Designing a nanobody against FAD assembly factor SdhE

The target is FAD assembly factor SdhE from Hyphomicrobiales: MNMRDCNVTTPADRDSTPADESRRRKLGFRCWHRGTREMDLLLGRFADANLAAMSDAEVAELERLVEAPDPELFGWIAGTRPVPANYDTPMLAAIRDFHRRHPVSGAI

The starting binder is a nanobody, numbered sequentially along its chain: QVQLQESGGGLVQAGGSLRLSCAASGNIDSIFDVGWYRQAPGKEREFVAAIFRDGGTEYADSVKGRFTISRDNAKNTVYLQMNSLKPEDTAVYYCASDSDGYWGQGTQVTVSS

Predicted complex (target, then binder):
Amino acid sequence: MNMRDCNVTTPADRDSTPADESRRRKLGFRCWHRGTREMDLLLGRFADANLAAMSDAEVAELERLVEAPDPELFGWIAGTRPVPANYDTPMLAAIRDFHRRHPVSGAI
Amino acid sequence: QVQLQESGGGLVQAGGSLRLSCAASGNIDSIFDVGWYRQAPGKEREFVAAIFRDGGTEYADSVKGRFTISRDNAKNTVYLQMNSLKPEDTAVYYCASDSDGYWGQGTQVTVSS
């Protein structure tokens, strides 16, 4: 047995690696730059509040959601369009809940 | 604060090429993330491509393999090389930086058939 066993792995890498930080920063950038002020604030604020605490699976789901066209994504979040089954996920539900709690237009 | 200026738009035939520039100025202390977006008449602004401070790039599916984003740090300028242009690429192209949604004024790209 190796008494200085450097093979004893700590549960590192899930929240502090440079690659993980870079991935989340890039996703936050995409959330903040949707092209309309309303979508920028909706997704950007959601990302600022939640992204650091997301699991890798949750990050991957948000990455997939931000590829959707904004008129469809906004309609799903606002409830004005039916949600396709493949986007009817806990991540979308979390964004809808965040939007309800932090409405963009309520700041006037 | 960083200010952005787009340039390089114009009229080009389908199948042609253009290179857009996004020049940054102001208090530029470090490399920052830059994205290109476009807006066709009557449509929402949509993502095209991004280059991040670590050199990573992302592309919308509709432009992968045709567009290339790059950066010249000495000039504080990001380029979008657009090849194999199609009429559906016709739009005003905008660049954006930082997390607060700063945008340039846009440059018109028109692709004729």

All structures and binding changes described here are a computer model's predictions, not laboratory observations.

Trial 1. What happens with S99D, in the binder's CDR3?

Result: computed binding goes down. S99 lies against the target's W32, and the variant cannot be placed reliably on the target. A charged carboxylate may be a poor neighbour for that aromatic ring. The starting sequence remains the working design.

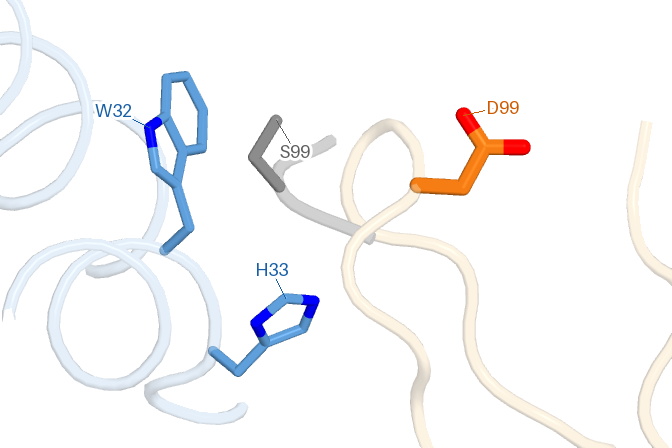
S99D overlaid on the earlier pose near target W32 and H33, with the old side chain gray, the new one orange and the target's residues blue. These views use one predicted model apiece and draw its polar contacts as dashes; only those that persist from model to model count as bonds in the text.

Trial 2. How do F52I, R53S and G56K fare together in CDR2?

Result: the variant scores below the working design in predicted binding and is dropped. Binder F52 rests against target K26 and F29, binder R53 lies beside the similarly charged target R25, and binder G56 grazes target K26. The new pose is uncertain. Losing the ring or bringing lysine near lysine could each be costly.

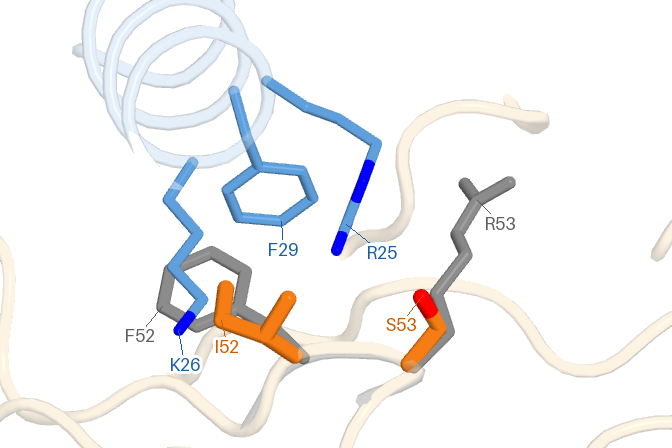
F52I and R53S overlaid on the earlier pose, with target R25, K26 and F29.

Trial 3. What about V34M in CDR1, with F52Y and T57I in CDR2?

Result: this set is expected to enhance affinity, and all three substitutions enter the working design. Y52 keeps an aromatic ring against target K26 and F29, M34 only brushes target F29 as valine did, and position 57 has no lasting contact either way. Binder Y37 loses its hydrogen bond to the target's H33 backbone, and binder D54 its salt bridge to target K26. The contacts do not explain the gain.

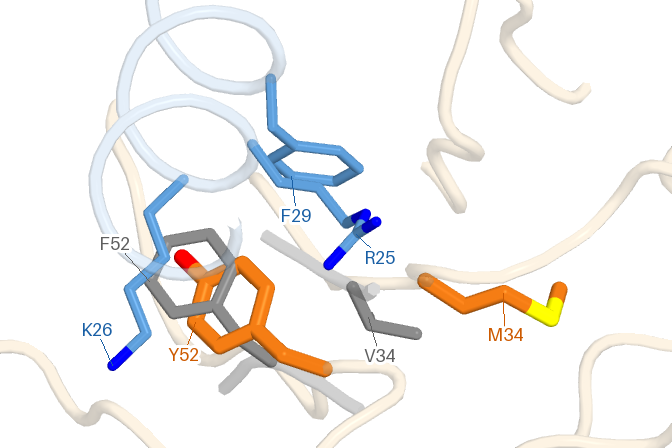
F52Y and V34M, with target R25, K26 and F29.

Trial 4. What follows from D33W in CDR1 and G101D in CDR3?

Result: computed binding falls sharply, and the pair is discarded. Binder D33 sits against target R25 and F29, while binder G101 skims target W32, H33, R37 and D40. No dependable pose emerges. Tryptophan may be too bulky, or the new aspartate may be repelled by target D40.

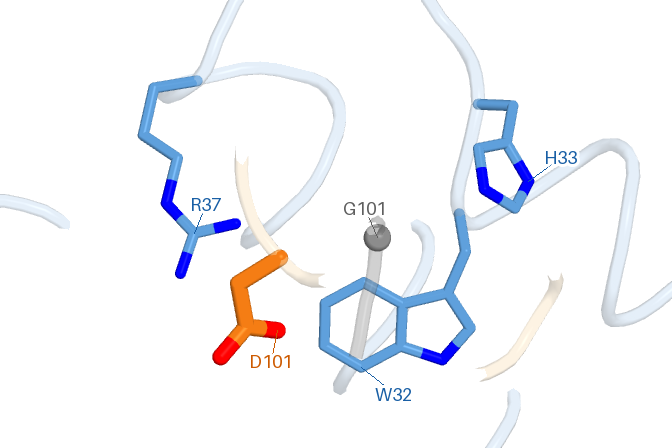
G101D overlaid on the earlier pose, with target W32, H33 and R37.

Trial 5. What does R53L do in CDR2?

Result: computed binding goes up, and L53 joins the working design. Arginine holds a positive charge close to target R25, whereas leucine is neutral and meets it only lightly. Relief of that repulsion is the likely benefit. Binder D98 also settles against target F29.

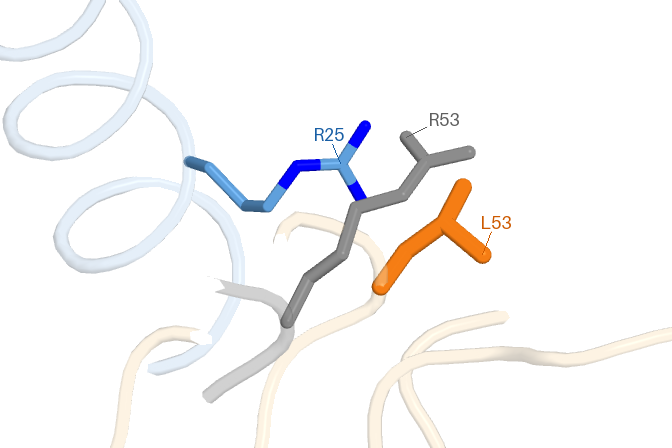
R53L, with target R25.

Trial 6. How does Y52P play out in the same loop?

Result: it is expected to reduce affinity greatly, so Y52 stays. By now the tyrosine lies across target R25, K26 and F29, where a flat ring suits both the aromatic neighbour and the long stems of the basic residues. Proline cannot cover that surface and constrains the backbone, which may be why the model finds no convincing placement.

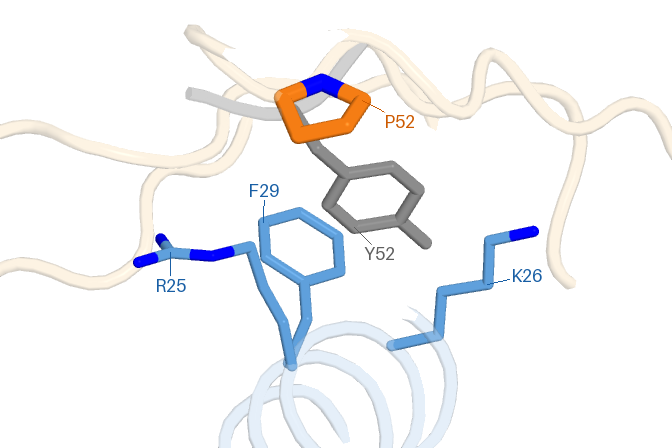
Y52P overlaid on the earlier pose, with target R25, K26 and F29.

Trial 7. And Y52K together with L53I?

Result: predicted binding lands far below the working design, which is retained. The pose becomes unreliable. Lysine replaces the ring with a positive charge beside target R25 and K26, a plausible culprit, although the slight contact of binder L53 with R25 is altered at the same time.

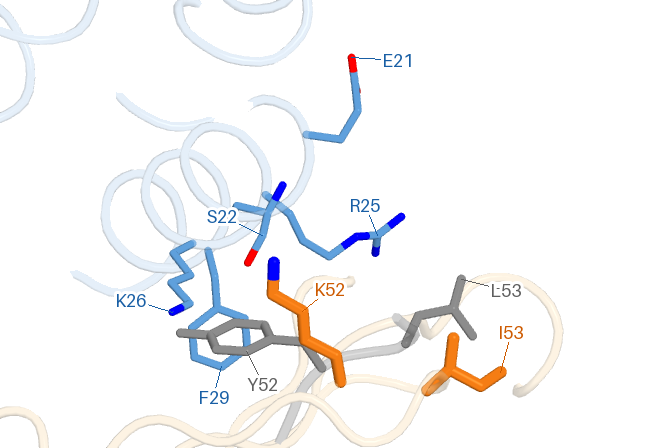
Y52K and L53I overlaid on the earlier pose, with target E21, S22, R25, K26 and F29.

Trial 8. What comes of F32N in CDR1 with D98G in CDR3?

Result: the pair scores above the working design in predicted binding, and both are carried forward. Binder F32 has no persistent contact, while N32 just reaches target R25. Binder D98 presses on target F29, whereas G98 lightly meets target F29, W32 and H33. Binder Y102 gains a backbone hydrogen bond to H33. Glycine may let the loop fit these rings better, but either substitution could be responsible.

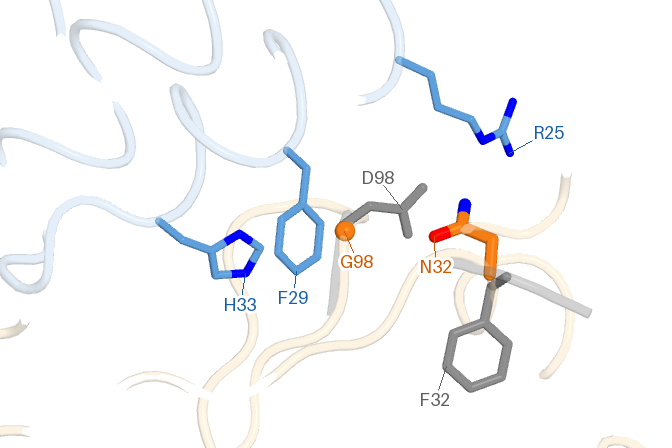
D98G and F32N, with target R25, F29 and H33.

Trial 9. What is the effect of E58I in CDR2?

Result: computed binding drops steeply, and E58 is kept. The glutamate forms a salt bridge with target R30, which isoleucine cannot do, and the variant has no trustworthy pose. Since this substitution stands alone, it points to that charge pair as an anchor.

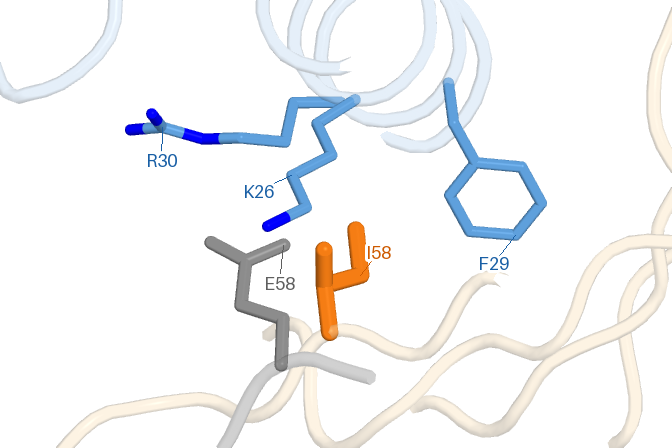
E58I, with target K26, F29 and R30.

Trial 10. How about Y52F in CDR2, with A96F and S97K in CDR3?

Result: a large loss of affinity is expected, and the set is left behind. Binder A96 nestles against target H33, and the backbone of binder S97 hydrogen-bonds to it. The variant's placement is doubtful. Phenylalanine at 52 already contacts the target's helix in the starting design, so crowding near H33 seems likelier than the loss of a hydroxyl.

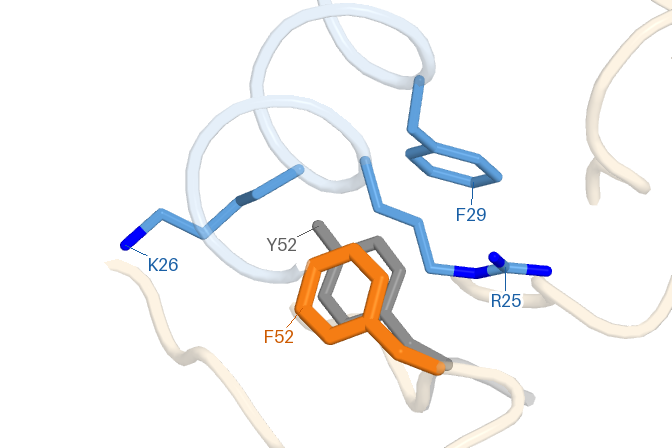
Y52F overlaid on the earlier pose, with target R25, K26 and F29.

Trial 11. What does L53I do on its own?

Result: computed binding is essentially unchanged, and the working design keeps L53. Both neutral side chains make only glancing contact with target R25. This suggests that Y52K drives the loss in trial 7, though the background sequence differs a little.

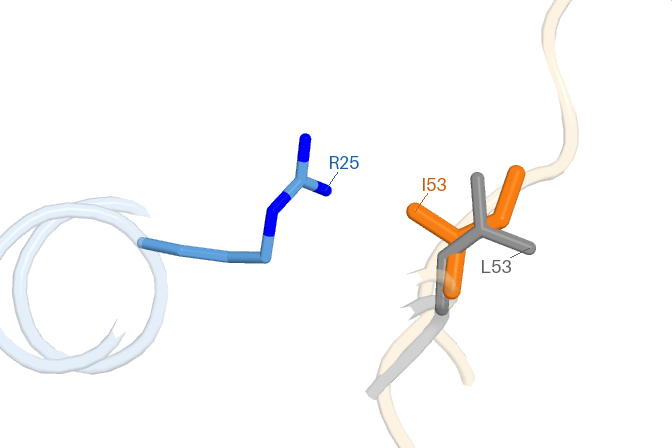
L53I, with target R25.

Trial 12. Where do G35Q in CDR1 and G98N in CDR3 lead?

Result: the variant scores far below the working design in predicted binding and is set aside. Both binder glycines are in light contact with target F29, and G98 also borders target W32 and H33. With no clear pose to inspect, one can only infer that room for side chains is short at one or both positions.

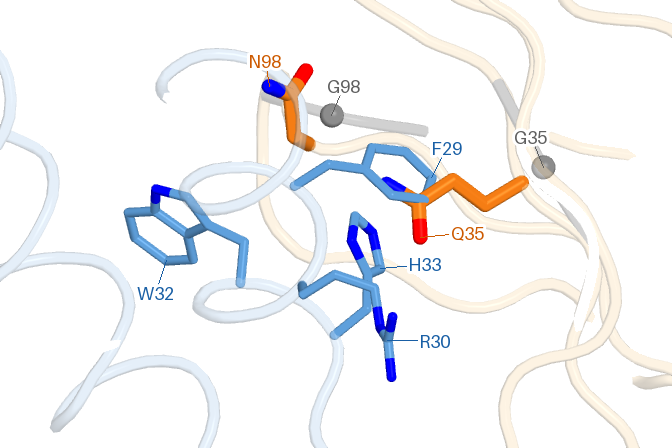
G98N and G35Q overlaid on the earlier pose, with target F29, R30, W32 and H33.

Trial 13. What happens when L53Q in CDR2 accompanies A96I and G98A in CDR3?

Result: computed binding goes down a long way, and none is adopted. The model is unsure how this variant sits. Binder L53 is only marginally engaged with target R25, while A96 and G98 both adjoin target H33, so added bulk there is a reasonable but unproven cause.

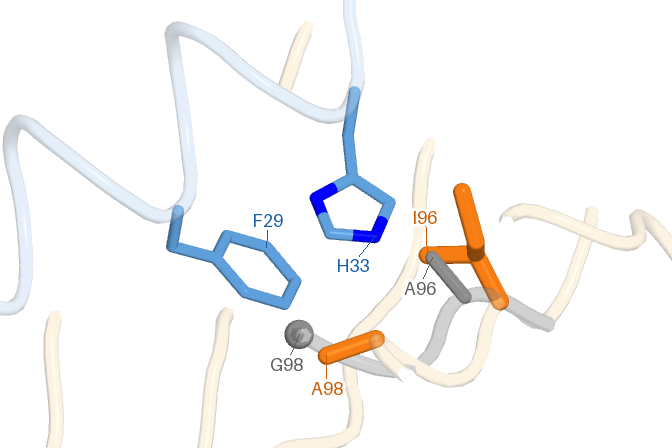
G98A and A96I, with target F29 and H33.

Trial 14. How does G101L fare in CDR3?

Result: it is expected to reduce affinity substantially, so G101 remains. Where glycine skims target W32, H33, R37 and D40, leucine fits firmly against target W32, D40 and L41. However, binder D100 swaps its backbone hydrogen bond with target R37 for one with H33, and binder Y102 loses its own to H33. The extra packing apparently comes at the cost of the loop's backbone arrangement.

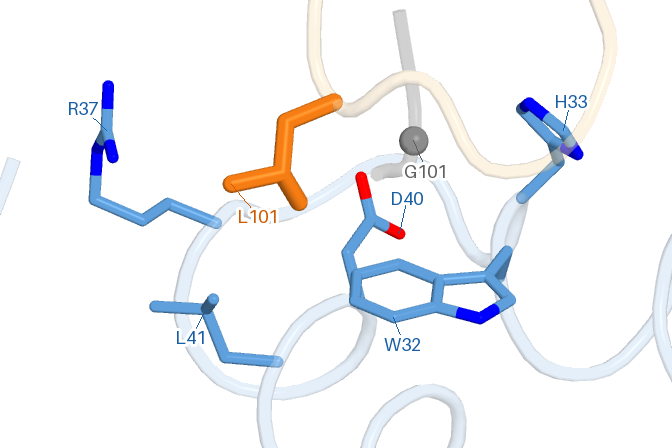
G101L, with target W32, H33, R37, D40 and L41.

Trial 15. What of G98L combined with G101D?

Result: predicted binding is much weaker, and both glycines stay. These binder positions flank target W32 and H33, and the variant lacks a credible pose. Leucine may crowd the rings, and aspartate would lie near target D40, as in trial 4.

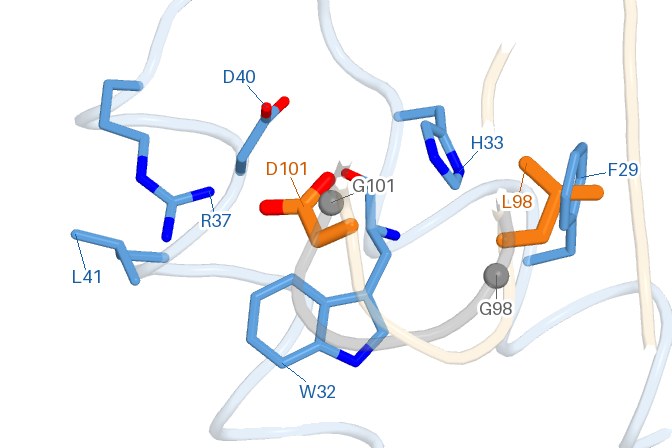
G101D and G98L overlaid on the earlier pose, with target F29, W32, H33, R37, D40 and L41.

Trial 16. What does S97N change in CDR3?

Result: computed binding goes down, and serine is retained. Either residue hydrogen-bonds to target H33 through its backbone, so the contacts leave the decline unexplained.

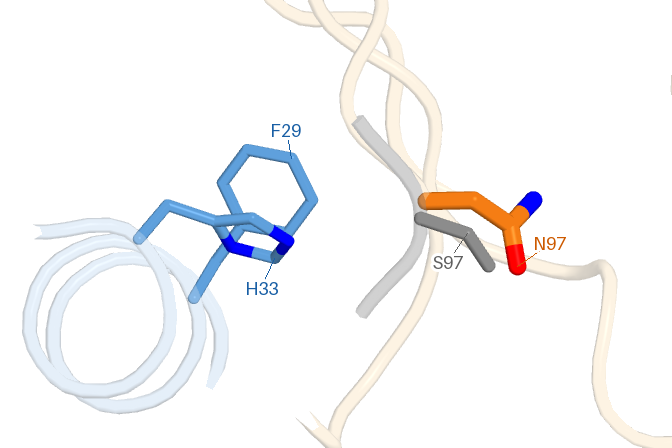
S97N, with target F29 and H33.

Trial 17. How do N32V in CDR1 and G98Q in CDR3 fare?

Result: the pair scores far below the working design in predicted binding and is not kept. Binder N32 brushes target R25, and binder G98 sits by target F29, W32 and H33. The new pose is unresolved. Glutamine may overfill that space, although valine could also contribute.

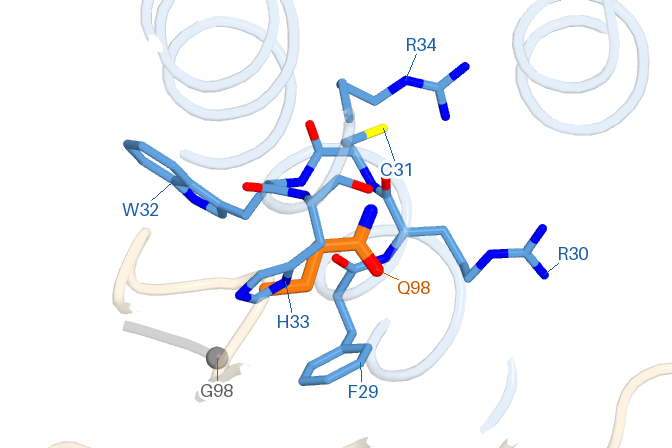
G98Q overlaid on the earlier pose, with target F29, R30, C31, W32, H33 and R34.

The best design overall is the one from trial 8, carrying F32N, V34M, F52Y, R53L, T57I and D98G. Its interface is modelled with confidence, and it scores far above the start in predicted binding.

Its sequence is: QVQLQESGGGLVQAGGSLRLSCAASGNIDSINDMGWYRQAPGKEREFVAAIYLDGGIEYADSVKGRFTISRDNAKNTVYLQMNSLKPEDTAVYYCASGSDGYWGQGTQVTVSS

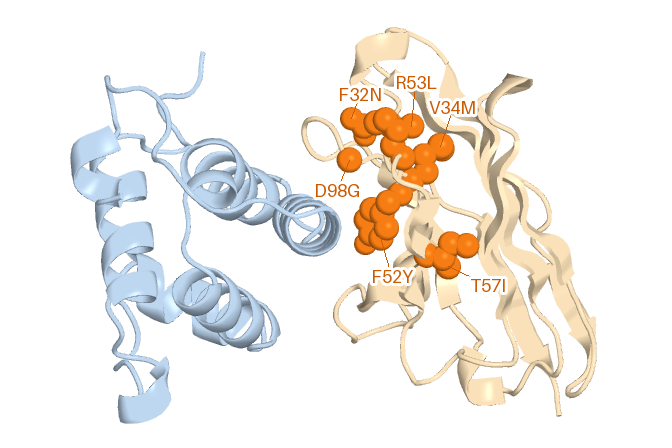
The whole final complex, with the target pale blue, the binder pale orange and the side chains that differ from the start as orange spheres.

What does SdhE want from a binder? Along the target's basic helical face, the predictions favor an aromatic ring at binder position 52, here tyrosine, over target R25, K26 and F29. They favor glutamate at 58 to pair with target R30, and a neutral leucine or isoleucine at 53 beside target R25, which also forms a salt bridge with binder D33.

Around target H33, they favor a close-fitting CDR3 with small residues: A96, S97, G98, S99 and G101. The evidence for 96 and 98 comes only from combined substitutions. Binder S97 and Y102 make backbone hydrogen bonds to H33, and D100 makes one to target R37. The binder's framework completes the site, with Y37 and W103 against target H33, F47 against target R30 and R45 against target G35.

The predictions argue against positive charge near target R25 and K26, giving up the ring at 52 or the acid at 58, and aspartate at 99. They also disfavor enlarging the small CDR3 residues, even where a bigger side chain would touch more of the target.